Substitutions in a minibinder against a RelE/ParE family toxin

The target is a type II toxin-antitoxin system RelE/ParE family toxin from Pseudomonadota.

Target sequence: MYNWYSVRKPIRFVANSLEELQEFPQDARRAAGYQLDRIQRRSEPEGWKPLATIGPGVGELRIRAFSGAFRVIYVARFEEAVYVLHCFQKTTRKTAQPDLKTARSRYRFVVRSRL

Starting binder sequence: MTIEDLMKKYKIEEINVFVEAPNKYLVKLKNKAPPGEIPDYDFFAVSTDNGTDEELIAAIEEKIKEIRQ

In silico complex, binder last:
Amino acid sequence: MYNWYSVRKPIRFVANSLEELQEFPQDARRAAGYQLDRIQRRSEPEGWKPLATIGPGVGELRIRAFSGAFRVIYVARFEEAVYVLHCFQKTTRKTAQPDLKTARSRYRFVVRSRL
Amino acid sequence: MTIEDLMKKYKIEEINVFVEAPNKYLVKLKNKAPPGEIPDYDFFAVSTDNGTDEELIAAIEEKIKEIRQ
């Protein structure tokens, strides 16, 4: 089946993560879209780090834009889709605890609901 | 105009229905790049009342107008 050769995974936005992405300023939103496209094509995005403490295959895109630093937390290890878990602007020296808690909660939801 | 014509006109790369909200569509829009630059993408959602192609086309055109402003 040639279609099993598709290198492009569907993308799914968990909870309100699409709305969070849409709130990014335009340059950050588009840069995130470029990296999400690379992930959909099963390529390594530019400027990411693993977040294995949330779960296997979880990564964090690091997006730099004119107005600041932005983050997109995603999981790409599932064959059915790339899941975007949380999108937010990073602030200097603020704890990441609320954002990590949100991403972990949404990761657990994905694992439970994908059966 | 067909959904295929719409996708060609605006360089829409993907339109997918949300798993848990039928009549809500995720659209992946490829942005024009100046020569020598890499294209980038926008993701947005639109909703329709009855799931018709005419409604979907209208909703997508309106959203693209908003985004490109």

All structures and effects on binding here are a model's predictions, plausible perhaps, but not measured.

Trial 1 makes P39L in a binder loop. Pro39 has no assignable contacts because the starting design cannot be placed reliably on the target. The variant ranks worse. Its placement is just as uncertain, so contacts offer no explanation.

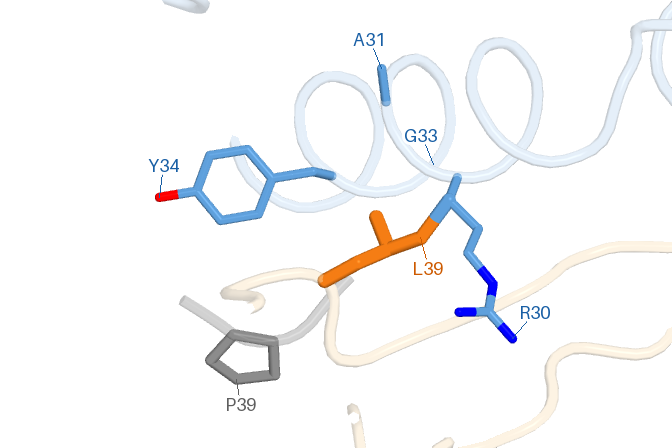
P39L near target Arg30 and Tyr34, with the old side chain gray, the new one orange and target residues blue. These views use one predicted model apiece and draw its polar contacts as dashes; the description keeps to bonds found in a majority of the models.

Trial 2 makes I38K in the same loop, where Ile38 likewise has no dependable contacts. The substitution is expected to enhance affinity greatly and gives the current lead. Lys38 rests against target Tyr34 and forms a salt bridge with target Glu46. Removing the branched, greasy isoleucine may matter as much as adding the charge.

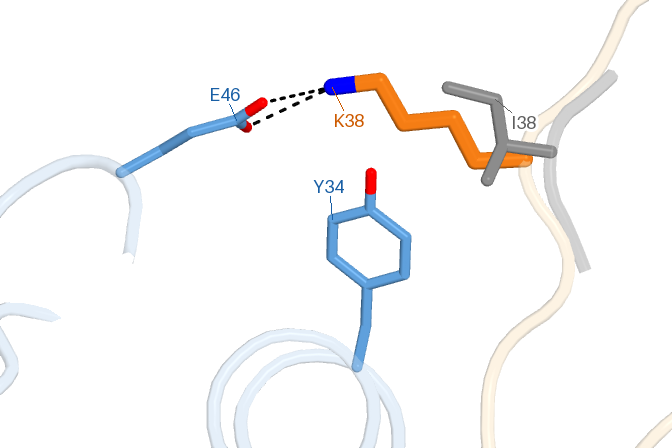
I38K with target Tyr34 and Glu46.

Trial 3 makes L26M in the binder's second strand, where Leu26 lies against target Phe13 and Leu18. This ranks better and is carried forward. Met26 also reaches target Ile11, and binder Glu14 gains a hydrogen bond to that residue's backbone. Flexible, unbranched methionine probably fits this hydrophobic patch more comfortably.

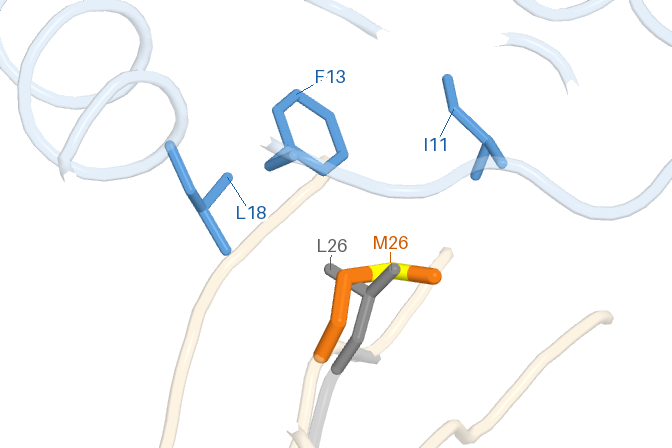
L26M with target Ile11, Phe13 and Leu18.

Trial 4 pairs E14N in the first strand with I67L in the second helix. Glu14 hydrogen-bonds to target Gln40 and the Ile11 backbone, while Ile67 grazes target Gln26, Arg29 and Arg30. Predicted affinity falls sharply. Asn14 holds no lasting contact, and Leu67 remains peripheral. Asparagine may be too short to reach glutamate's partners, though the two effects cannot be separated.

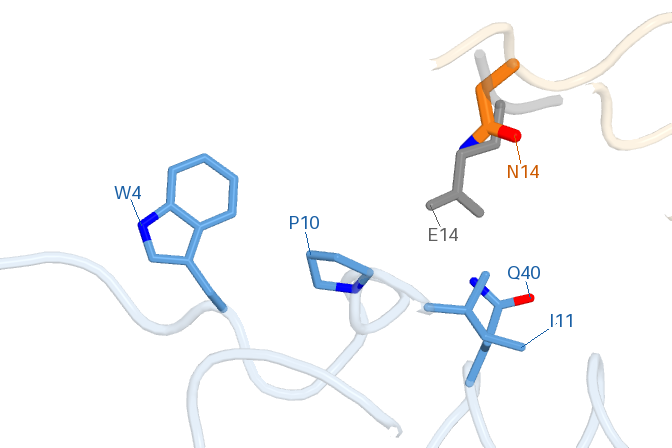
E14N with target Trp4, Pro10, Ile11 and Gln40.

Trial 5 makes K63R in the second helix, where Lys63 only brushes target Gln22. The ranking is essentially unchanged, and lysine stays. Arg63 makes the same faint contact, as might be expected for a conservative swap at the rim.

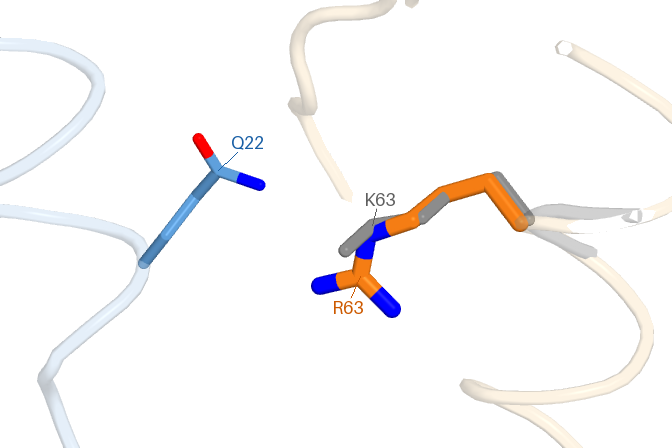
K63R with target Gln22.

Trial 6 makes F43W in the third strand. Phe43 nestles among target Ile11, Phe13, Leu21, Gly33 and Leu36. The variant ranks far worse than the current lead. Trp43 keeps Ile11 and Phe13 and meets Gln40 but leaves the others, and binder Tyr41 loses its hydrogen bond to target Arg41. The indole is probably too broad for this pocket.

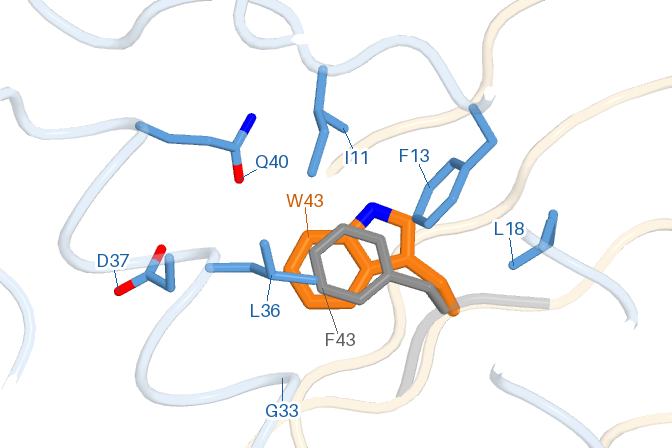
F43W with target Ile11, Phe13, Gly33, Leu36 and Gln40.

Trial 7 makes K38A, removing a loop side chain that touches and hydrogen-bonds to target Tyr34 and pairs with target Glu46. Expected affinity hardly moves, and Lys38 is retained. Ala38 keeps only the nonpolar contact with Tyr34. The salt bridge thus seems dispensable, and the earlier gain more likely came from losing isoleucine.

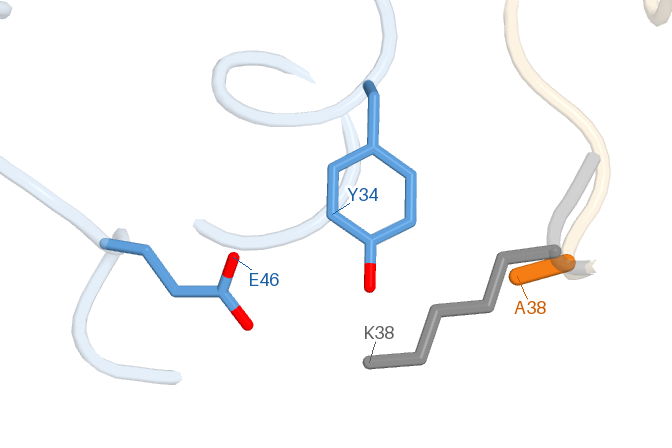
K38A with target Tyr34 and Glu46.

Trial 8 makes Y41F in the third strand. Tyr41 lies over target Gly33 and Asp37 and hydrogen-bonds to Asp37 and Arg41. The substitution is expected to reduce affinity greatly. Phe41 merely touches Asp37, the binder shifts, and its Asp42 loses a salt bridge to target Arg29. The missing hydroxyl probably helped fix the binder's position.

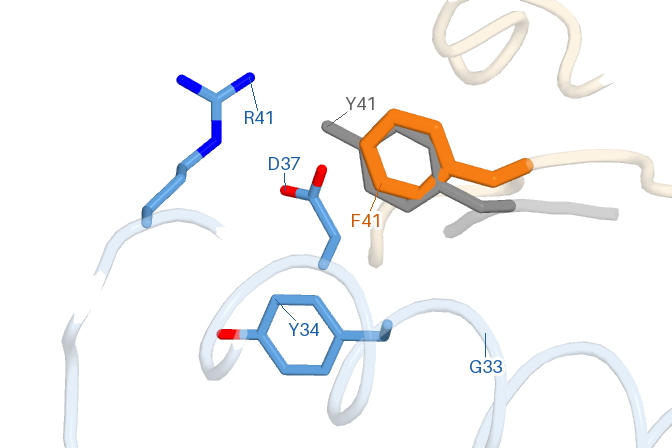
Y41F with target Gly33, Asp37 and Arg41.

Trial 9 makes N16Q in the first strand, where Asn16 skims target Trp4 and Ile11. The design ranks better and becomes the current lead. Gln16 lightly touches target Tyr2, Asn3 and Pro10 through Arg12. Binder Val17 meets target Met1, and binder Ala45 gains a backbone hydrogen bond to target Gln22, although Glu14 and Met26 lose their hold on target Ile11. The longer amide may let the binder settle differently, but no strong contact of its own explains the gain.

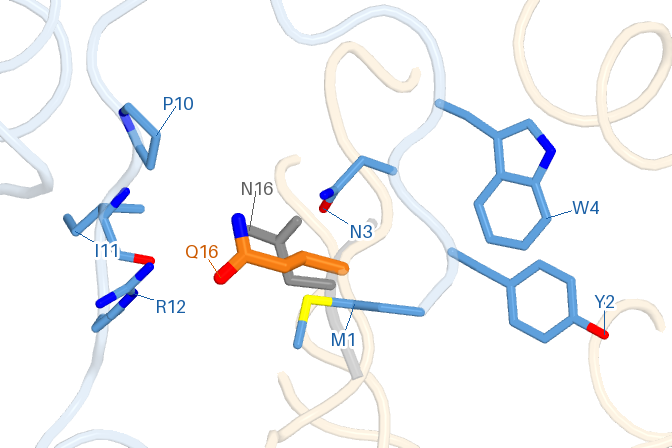
N16Q with target Tyr2, Asn3, Trp4, Pro10, Ile11 and Arg12.

Trial 10 makes Y41M. In the current lead, Tyr41 covers target Gly33 and Asp37 and hydrogen-bonds to Arg41. A large drop in affinity is predicted. Met41 contacts target Gly33, Tyr34 and Asp37 but makes no bond to Arg41. As with phenylalanine, nonpolar contact seems a poor replacement for the hydroxyl.

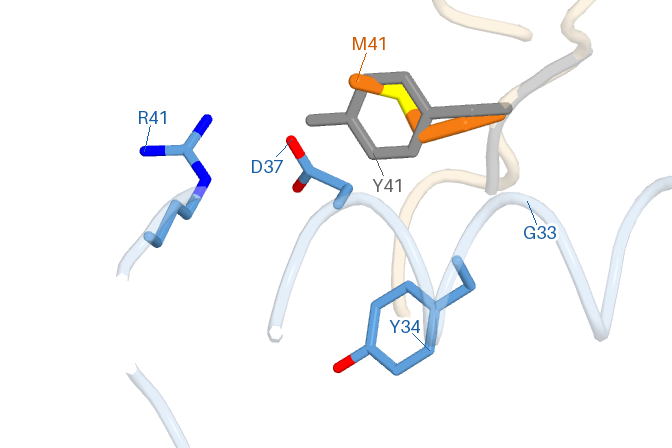
Y41M with target Gly33, Tyr34, Asp37 and Arg41.

Trial 11 combines K38P and F43Y. Lys38 leans on target Tyr34, and Phe43 sits against target Ile11, Phe13, Gly33 and Leu36. The pair is expected to enhance affinity, and both are carried forward. Pro38 stays on Tyr34, while Tyr43 keeps the pocket contacts and adds hydrogen bonds to target Gln40 and the Asp37 backbone. Binder Glu13 and Asp40 gain salt bridges to target Arg8 and Arg30, respectively. The hydroxyl may anchor the ring and proline may stiffen the loop, but neither can be credited alone.

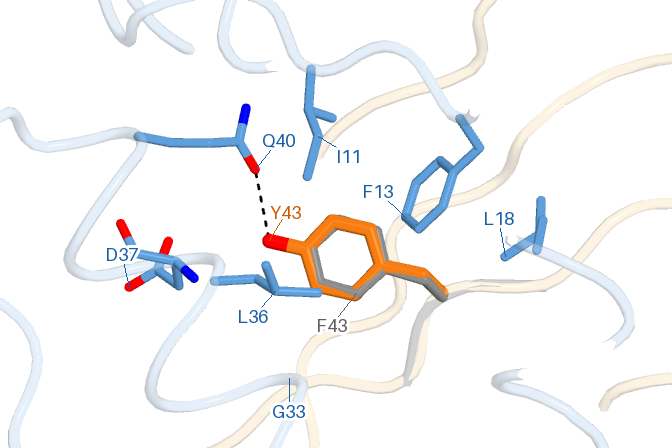
F43Y with target Ile11, Phe13, Gly33, Leu36, Asp37 and Gln40.

Trial 12 combines I12Y, at a loop position with no persistent target contact, and F44Y, at a third-strand position resting on target Gln22. This ranks far worse. Tyr12 finds no partner, and Tyr44 only grazes target Leu18 and Gln22. The binder moves, breaking its Glu13 bridge to target Arg8 and its Glu14 bond to target Gln40. Either larger side chain could be disturbing the fit.

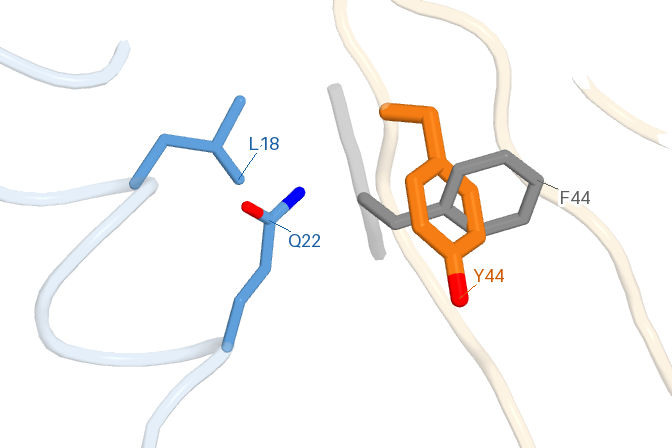
F44Y with target Leu18 and Gln22.

Trial 13 makes N31F in a loop, where Asn31 touches target Arg30. The model expects much weaker binding. Phe31 still meets Arg30, but the binder is displaced, and its Glu13 and Glu14 again lose target Arg8 and Gln40. The bulky ring may not be accommodated without repositioning the binder.

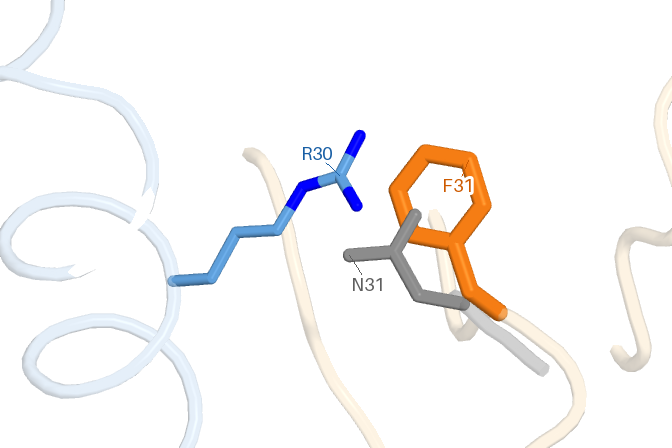
N31F with target Arg30.

Trial 14 makes V19P at a loop position with no stable target contact. It ranks about level with the current lead and is not adopted. Pro19 also stays clear of the target, which probably explains the tolerance.

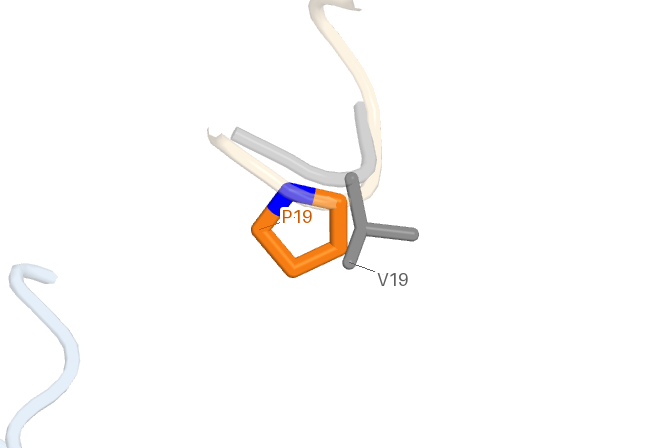
V19P, with no target residue near enough to draw.

Trial 15 makes M26L, restoring the original residue where Met26 contacts target Phe13 and Leu18. The reversion is expected to reduce affinity. Leu26 touches the same residues, but binder Ala45 loses target Leu18 and Gln22, and binder Asp40 loses its bridge to target Arg30. Branched leucine may seat the sheet less well, consistent with trial 3.

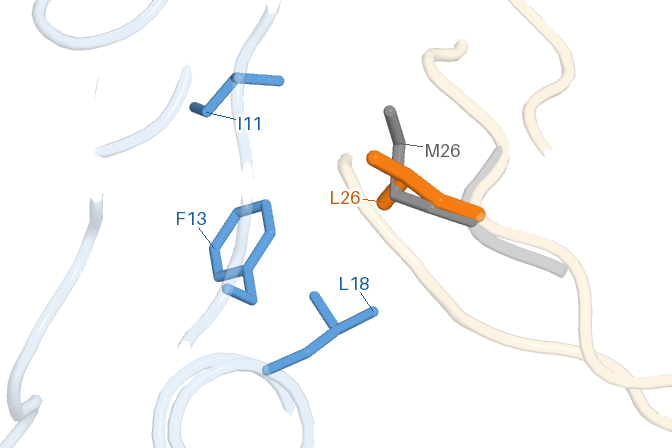
M26L with target Ile11, Phe13 and Leu18.

Trial 16 couples E14S with M26L. Glu14 lies against target Trp4 and hydrogen-bonds to Gln40, while Met26 rests on target Phe13 and Leu18. The pair ranks worse. Leu26 keeps those neighbors, but the short Ser14 has no steady partner. Since M26L ranks worse by itself, serine's share is uncertain.

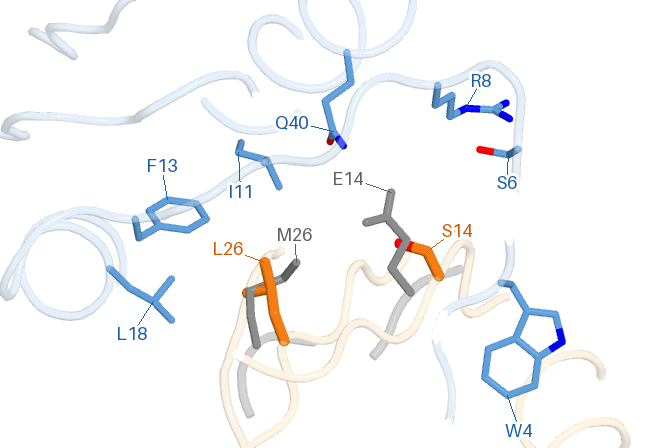
E14S and M26L with target Trp4, Phe13, Leu18 and Gln40.

Trial 17 makes V17P in the first strand, where Val17 now has no lasting target contact. Predicted affinity is about the same, and valine stays. Pro17 makes no steady contact either, and the backbone apparently accommodates it.

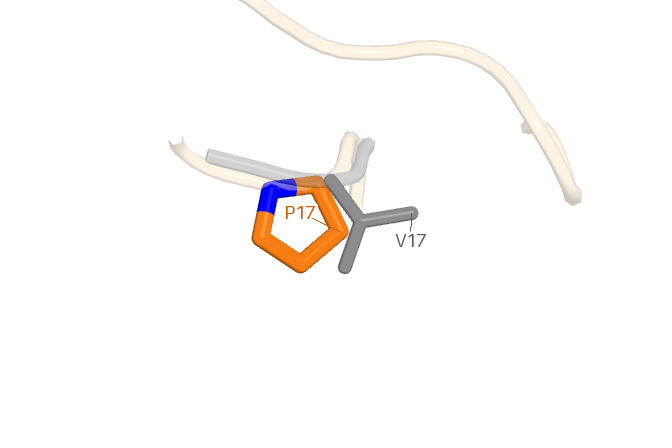
V17P, with no target residue near enough to draw.

The best design is that of trial 11, carrying N16Q, L26M, I38P and F43Y. It ranks far better than the start and has a confidently predicted interface.

Final binder sequence: MTIEDLMKKYKIEEIQVFVEAPNKYMVKLKNKAPPGEPPDYDYFAVSTDNGTDEELIAAIEEKIKEIRQ

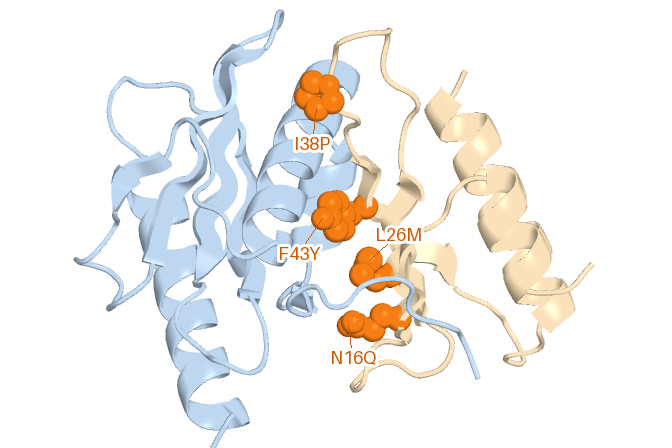
The final complex, with the target pale blue, the binder pale orange and side chains that differ from the start as orange spheres.

The predictions favor a binder sheet covering the target's hydrophobic patch of Ile11, Phe13, Leu18, Gly33 and Leu36. Binder position 43 needs a single aromatic ring, with tyrosine also able to hydrogen-bond, and position 26 prefers methionine to leucine. Position 41 favors tyrosine, whose hydroxyl can reach target Arg41. Glutamine is preferred to asparagine at 16, and lysine, alanine or proline serves at 38 beside target Tyr34, where charge appears optional.

Around this core, binder Glu13, Asp40 and Asp42 pair with target Arg8, Arg30 and Arg29, and binder Lys24 and Lys28 with target Glu19 and Asp37, though these residues were never varied. The predictions argue against tryptophan at 43, phenylalanine or methionine at 41, isoleucine at 38 and phenylalanine at 31. Shortening Glu14 and placing tyrosines at 12 and 44 also look unfavorable, but were tried only in paired substitutions.